A tyrosine near the start of the target's chain marks one end of a helical stretch along which the starting binder lies. The target is an auto-transporter adhesin head GIN domain-containing protein from Flavobacteriaceae, and the sequence shown may be a single domain of it. The binder is a 63-residue minibinder with two helices joined by a loop.

Target sequence: MKQIYVFLTAALMACTMHAQEDYTDLVQIGDNITIGEPTGSSYQHIDVPRKNFIIKRGGIANISSLNNLTVTVTDINYGENPKITFKRSNNQKFFRVYKTMTASLNGAIASGELRLPKMEGKGSIVR

Starting binder: GPEDEILIRINSLNLIAAIEYAIYRIRKYAGSKKADYVRRRALKILLIQIIAHLIVILLILNQ

Predicted complex (target, then binder):
């Protein structure tokens, strides 16, 4: 069974180097990021308002309009699950109604619903 | 045996490195808005690492 102890030791060494890091190390207030495609039929990690609420406020409920928008991070809530607040970088409102929107930081980046320029700027296809 | 002692020393050194990195992270973000988040996450991860390394060391000692 000595082979198992060598394997366990090697696995623990490999895990140590990156255990502390997450996407909060790559994002700060003032950063510009890009909204990507939804994970499924709808955005799962971006908190998109319901269409009927958008319409009741006089807005345009076109969810696909979010794709490829450039947004600026205005706040980061570092609770148990980090959430970001962002505005459109051109200062226009989302759906002509909302000044800001929110997203779950780690889920949105991991799924591609938010794309970081630092990852795109490298020209990498690796996610 | 001597092979067992080497594996124990490697696990101990890796755990020391994990402790040092956790302290580095906590100090790096001290006084910032994310300080509490980093500290909580670092301590949680370090607890898991301590338990895992101790289990492996005890298994080596009990063979």
């Amino acid at each position: 069974m000595k082979q198992i102890y060598v394997f366990l030791t090697a696995a623990l060494m490999a895990c140590t180097m990156h255990a502390q890091e997450d996407y909060t190390d790559l994002v700060q207030i003032g950063d510009n990021i890009t909204i990507g495609e939804p994970t499924g039929s709808s955005y799962q990690h971006i908190d998109v308002p319901r269409k009927n609420f958008i319409i009741k406020r006089g807005g345009i409920a076109n969810i696909s309009s979010l794709n490829n928008l450039t947004v600026t991070v205005t706040d980061i809530n570092y609770g148990e699950n980090p959430k970001i607040t962002f505005k459109r970088s051109n200062n226009q409102k989302f759906f002509r109604v909302y000044k800001t929107m929110t997203a779950s930081l780690n889920g949105a980046i991991a799924s591609g619903e938010l794309r970081l320029p630092k990852m795109e700027g490298k020209g990498s296809i690796v996610r | 045996g001597p092979e067992d002692e080497i594996l124990i020393r490697i696990n101990s050194l890796n755990l020391i490195a994990a402790i040092e990195y956790a302290i580095y992270r906590i100090r790096k973000y001290a006084g910032s808005k994310k300080a509490d988040y980093v500290r909580r996450r670092a301590l949680k991860i370090l607890l898991i690492q301590i338990i895992a390394h101790l289990i492996v060391i005890l298994l080596i000692l009990n063979q």

Every structure and binding outcome described here is predicted by computation, not measured. All edits are to the binder, and each variant is built from and compared with the incumbent, the best design so far.

## Variant 1: K34T

Binder K34, in the loop, hydrogen-bonds to target T24, forms a salt bridge with target D25 and leans against target Y78. What happens when it becomes threonine?

Result: The variant is a poorer predicted binder, and the starting design remains the incumbent. It cannot be placed reliably on the target. Threonine is short and uncharged, so it probably cannot take over the lysine's contacts in this arrangement.

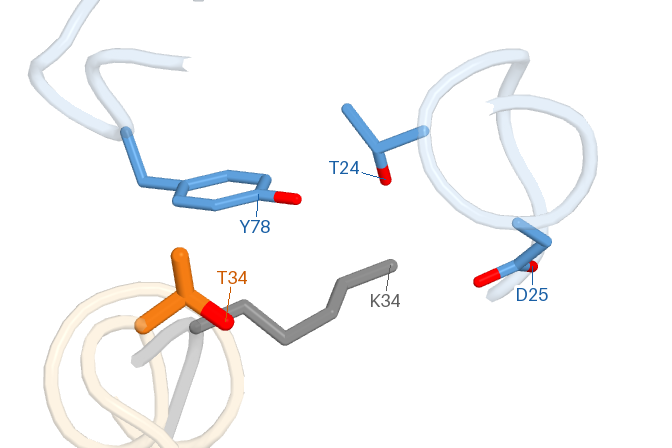
K34T is laid onto the earlier pose, with the old side chain gray, the new one orange and target T24, D25 and Y78 blue. Each close-up shows one of several predicted models, with close polar atoms joined by dashes; the description keeps to bonds found in a majority of the models.

## Variant 2: R40L

On helix 2, binder R40 donates a hydrogen bond to the backbone of target Y78. How does leucine fare in its place?

Result: R40L gives a better predicted binder and becomes the incumbent. L40 has no steady contact with the target, so the contacts do not explain the gain, although the arginine's hydrogen bond appears dispensable.

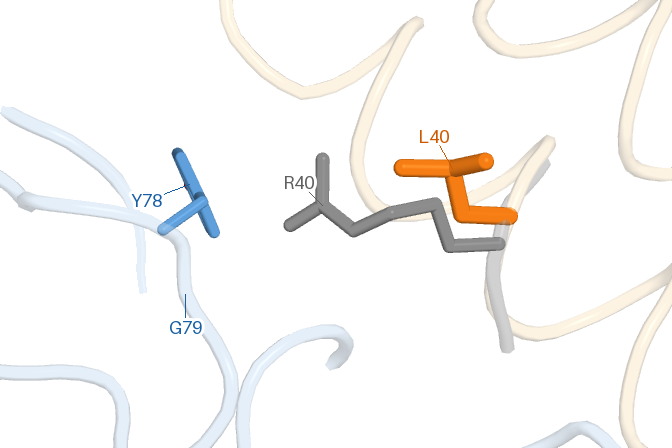
R40L is shown with target Y78 and G79.

## Variant 3: D4E, L7E, I10V

On helix 1, binder D4 grazes target K2, binder L7 rests against target Y5, V6 and T9, and binder I10 also meets that threonine. What follows from two glutamates and a valine here?

Result: This is a much poorer predicted binder, and the edits are dropped. The binder shifts, and none of the new residues keeps a steady contact. Binder N11 loses its hydrogen bond to target T9, although binder I55 now reaches target L8. A charge replacing L7 on a largely nonpolar surface is a plausible cause, but no edit is tested alone.

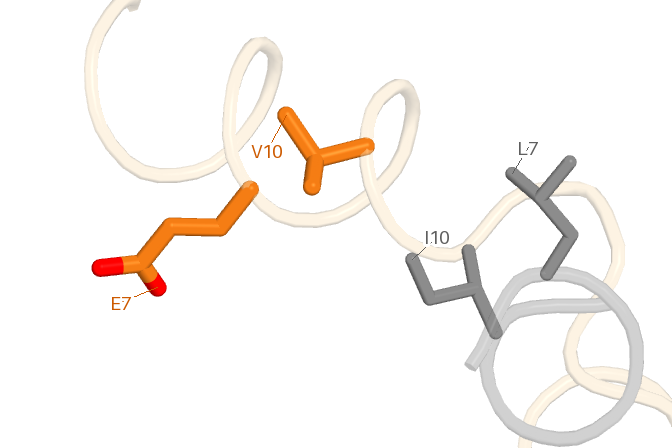
L7E and I10V are shown with the old binder laid onto the new pose and no target residue near enough to draw.

## Variant 4: K34T

With L40 in place, binder K34 still engages target T24, D25 and Y78. How does threonine do in this background?

Result: The variant is a much poorer predicted binder than the incumbent and is set aside. No trustworthy pose emerges, which again suggests that removing the lysine's contacts, with no other change, leaves the loop unanchored.

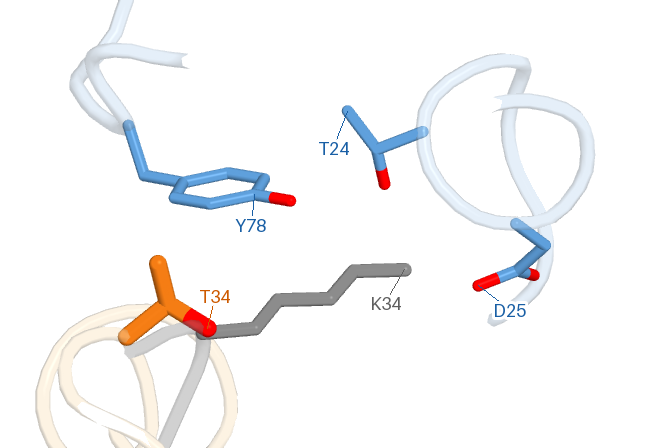
K34T is overlaid on the earlier pose beside target T24, D25 and Y78.

## Variant 5: K34T, Y37L, Q49I

Binder K34 contacts target T24, D25 and Y78. On helix 2, binder Y37 hydrogen-bonds to target D22 and lies against target T24, Y78 and P82, while binder Q49 touches target T16. What do threonine, leucine and isoleucine do together?

Result: They make a much better predicted binder, and all three join R40L in the new incumbent. The pose shifts. T34 now sits against target A110 and hydrogen-bonds to its backbone, L37 meets target M119, and I49 covers target T16 and Q20. Binder Y21 gains packing with target M17 and E21, while binder R25 and K33 lose their salt bridges to target D25 and D75, respectively.

The combination seems to exchange a polar docking site for a more nonpolar one that suits the new side chains. No single edit can take the credit, but an edit that hurts alone can evidently belong to a favorable set.

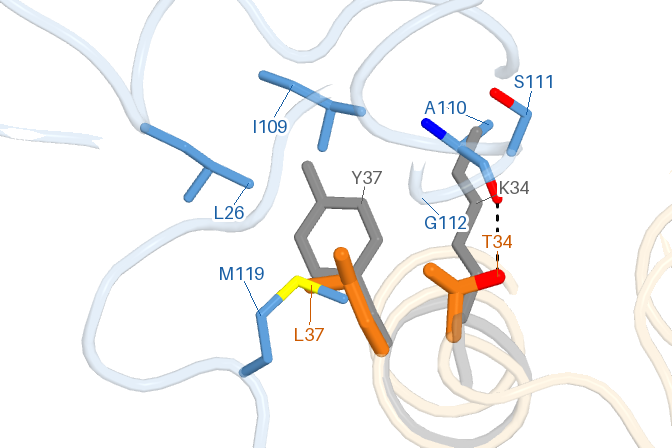
K34T and Y37L are shown with the old binder laid onto the new pose, near target L26, I109, A110 and M119.

## Variant 6: D4N, V56N, L59R

Binder D4 only brushes target M1. Late in helix 2, binder V56 nestles against target L8 and L12, and binder L59 against target Y5. What is the effect of two asparagines and an arginine?

Result: A much poorer predicted binder results, with no dependable pose, and the incumbent stays. Polar groups at 56 and 59 probably suit the target's leucines and aromatic ring badly, though the edits cannot be separated.

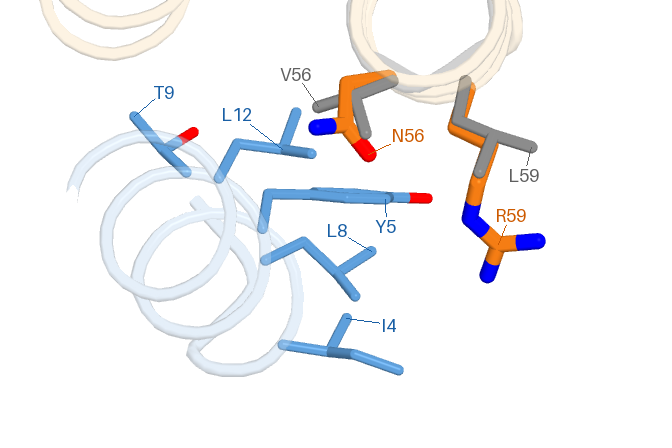
V56N and L59R are laid onto the earlier pose near target Y5, L8 and L12.

## Variant 7: L37I

Binder L37 lies against target M119. Does it matter if this leucine becomes its isomer, isoleucine?

Result: It does, for the variant is a much poorer predicted binder, and L37 is kept. I37 merely skims target L116, and binder T34 and V38 lose their packing with target A110. Branching closer to the backbone may spoil the fit of this whole patch.

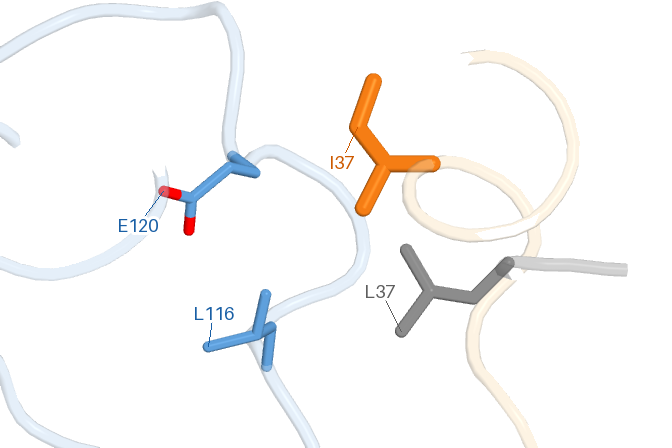
L37I is shown with the old binder laid onto the new pose, beside target L116 and E120.

## Variant 8: N14V

Midway along helix 1, binder N14 touches target M13 and hydrogen-bonds to target T16. How does valine compare?

Result: Valine yields a much poorer predicted binder and is not retained. Its placement on the target is uncertain. A valine side chain cannot hydrogen-bond to the target's threonine, which may account for the loss.

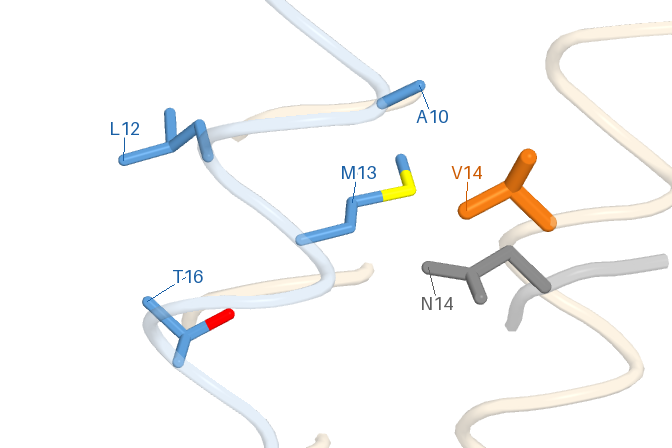
N14V is shown with target L12, M13 and T16.

## Variant 9: N14I

Binder N14 again starts beside target M13 and T16. What about the larger isoleucine?

Result: This too is a much poorer predicted binder, so N14 stays. I14 keeps contact with target M13 but lacks the bond to target T16. Binder L7 loses touch with target M1 and T9, although binder D4 gains a salt bridge to target K2. Both edits at 14 suggest that nonpolar bulk cannot replace the asparagine's hydrogen bond.

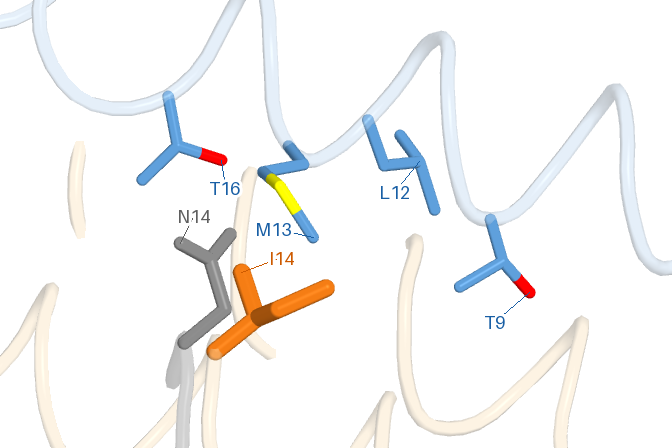
N14I is shown among target T9, L12, M13 and T16.

## Variant 10: Y21R

Binder Y21, on helix 1, spreads its ring over target M17, Q20 and E21 and hydrogen-bonds to that glutamate. What does arginine do here?

Result: The design becomes a much poorer predicted binder, without a credible pose, and Y21 remains. Arginine could in principle pair with the glutamate, but the site seems to depend on the broad, rigid ring.

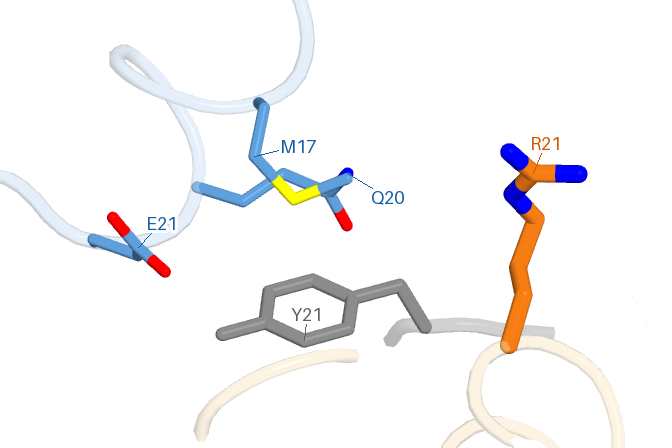
Y21R is laid onto the earlier pose with target M17, Q20 and E21.

## Variant 11: Y21K, I45L, V56A

Binder Y21 contacts target M17, Q20 and E21. On helix 2, binder I45 meets target A19 and Q20, and binder V56 meets target L8 and L12. How do lysine, leucine and alanine fare?

Result: Together they give a much poorer predicted binder and are discarded. The complex cannot be modelled with confidence. Loss of the ring would agree with Y21R, but the altered shape at 45 and smaller side chain at 56 may also contribute.

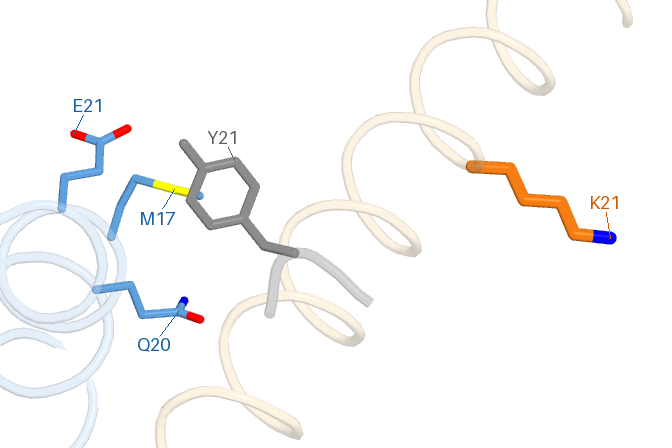
Y21K is overlaid on the earlier pose next to target M17, Q20 and E21.

## Variant 12: Y29S, I45F, I60F

Binder Y29, late in helix 1, rests on target A110. Binder I45 touches target A19 and Q20, and binder I60, on helix 2, touches target Y5. What comes of a serine and two phenylalanines?

Result: The incumbent holds, as this is a much poorer predicted binder with no reliable placement. Serine may leave a gap and the phenylalanines may crowd the target's helix, but their shares are unknown.

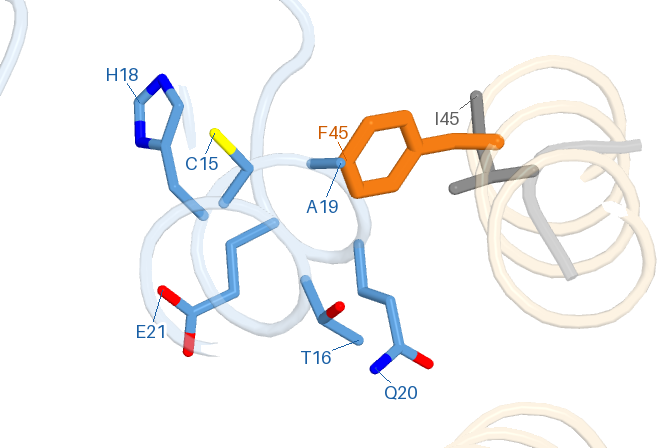
I45F is laid onto the earlier pose near target T16, A19 and Q20.

## Variant 13: R25K, A52L, I60K

Binder R25, on helix 1, hydrogen-bonds to target Y23 and the backbone of target Q20. On helix 2, binder A52 just reaches target L12, and binder I60 adjoins target Y5. What happens with lysines at 25 and 60 and leucine at 52?

Result: The variant is a much poorer predicted binder, its pose unresolved, and no edit is kept. Lysine lacks arginine's spread of hydrogen-bond donors, leucine needs more room than alanine, and position 60 gains a charge. Any of these could be responsible.

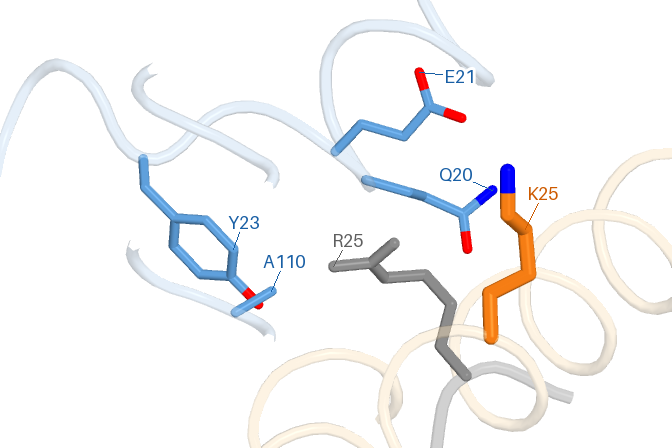
R25K is overlaid on the earlier pose with target Q20, E21, Y23 and A110.

## Variant 14: I49M

Binder I49 sits against target T16 and Q20. How does methionine, also nonpolar, compare?

Result: I49M is a much poorer predicted binder, so isoleucine stays. No pose is well supported. The compact, branched isoleucine may fit here in a way that a long, flexible chain does not.

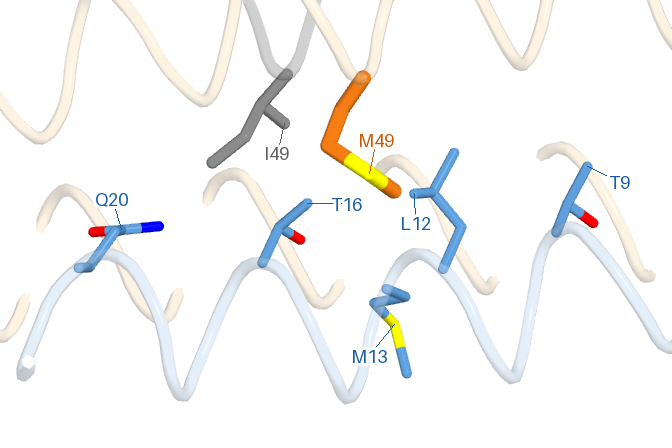
I49M is shown with target L12, M13, T16 and Q20.

## Variant 15: A22Y

Binder A22, on helix 1, hydrogen-bonds through its backbone to target Q20. What does a tyrosine side chain change?

Result: It produces a much poorer predicted binder, and A22 is retained. Y22 touches target Q20 and hydrogen-bonds to the backbone of target A19, but the binder moves. Binder R25 gains a salt bridge to target D25, while binder Y21 loses its hold on target M17 and E21. The added bulk probably displaces contacts worth more than those it creates.

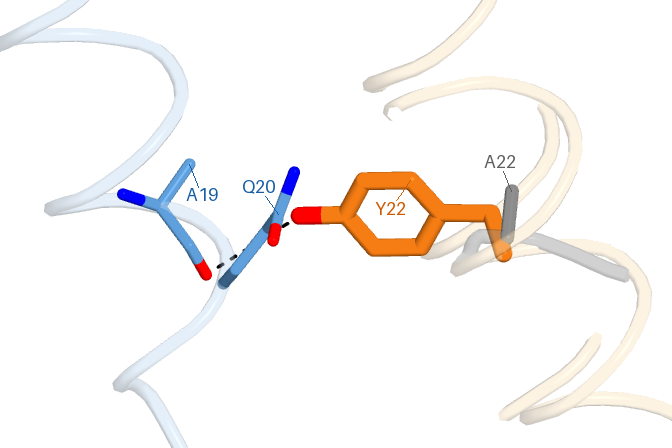
A22Y is shown with the old binder laid onto the new pose, beside target A19 and Q20.

## Variant 16: R41K

Binder R41, on helix 2, hydrogen-bonds to the backbone of target D22, lies along target Y23 and forms a salt bridge with target D25. How does lysine perform?

Result: Lysine makes a poorer predicted binder and is not adopted. K41 keeps the same contacts, and binder N11 loses its packing with target T9. The contacts offer little explanation, though arginine's flat, charged tip may fit better.

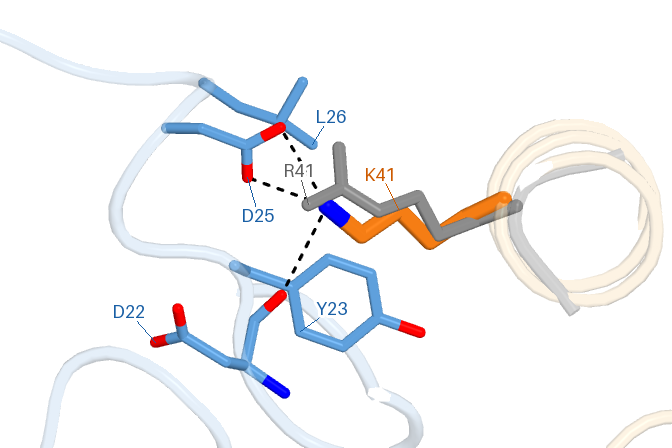
R41K is shown with target D22, Y23, D25 and L26.

## Variant 17: L59K

Binder L59 presses against target Y5. What follows when it becomes lysine?

Result: The outcome is a much poorer predicted binder that cannot be docked with confidence, and L59 stays. In line with the variant containing L59R, the target's ring appears to favor a nonpolar neighbor over a charged one.

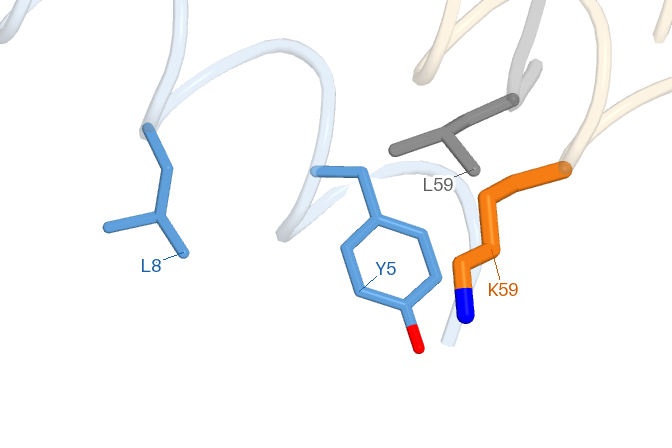
L59K is shown beside target Y5 and L8.

## Variant 18: R41S

Binder R41 engages target D22, Y23 and D25. What does a small, neutral serine do there?

Result: R41S is a much poorer predicted binder, leaving the incumbent unchanged. Its position on the target is unsettled. Serine lacks the reach and charge that lysine preserves, which probably explains why it costs more.

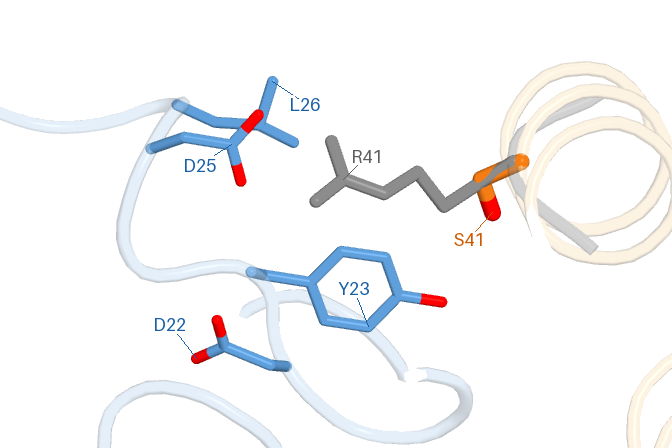
R41S is laid onto the earlier pose with target D22, Y23, D25 and L26.

## What this target wants

The best design overall is variant 5, which carries K34T, Y37L, R40L and Q49I. It is a much better predicted binder than the start, and its interface is modelled with confidence.

Final binder: GPEDEILIRINSLNLIAAIEYAIYRIRKYAGSKTADLVRLRALKILLIIIIAHLIVILLILNQ

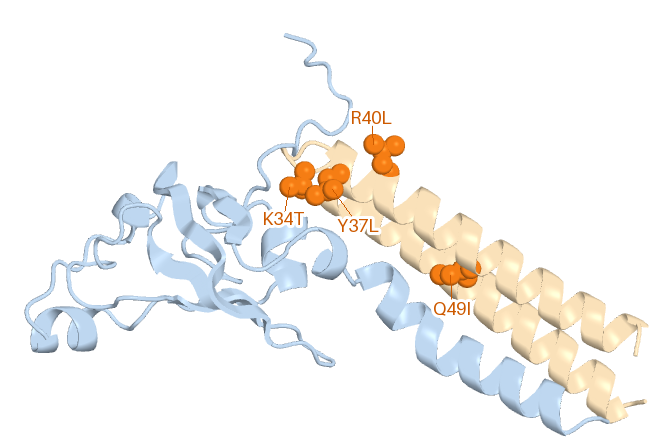
The whole final complex is shown with the target pale blue, the binder pale orange and the side chains that differ from the start as orange spheres.

The predictions favor nonpolar side chains along the start of the target's chain: binder L7, I10, V56, L59 and I60 against the face running from target Y5 to M13. In the middle, they favor a hydrogen-bonding asparagine at binder position 14 for target T16, a tyrosine at 21 for target M17, Q20 and E21, and a small residue at 22. Binder I45 and I49 supply compact packing around target Q20.

Near the binder's loop, the preferred arrangement has a long, positive side chain at 41, ideally arginine, reaching target D25, with binder T34 on target A110 and binder L37 on target M119. T34, L37 and I49 are best treated as a set, and position 40 needs no target contact.

The predictions disfavor charge on the nonpolar face, nonpolar replacements for binder N14, loss of the ring at 21, bulk at 22 and K34T on its own. Even conservative edits such as L37I, I49M and R41K lower predicted binding, so side-chain shape appears to matter alongside chemical class.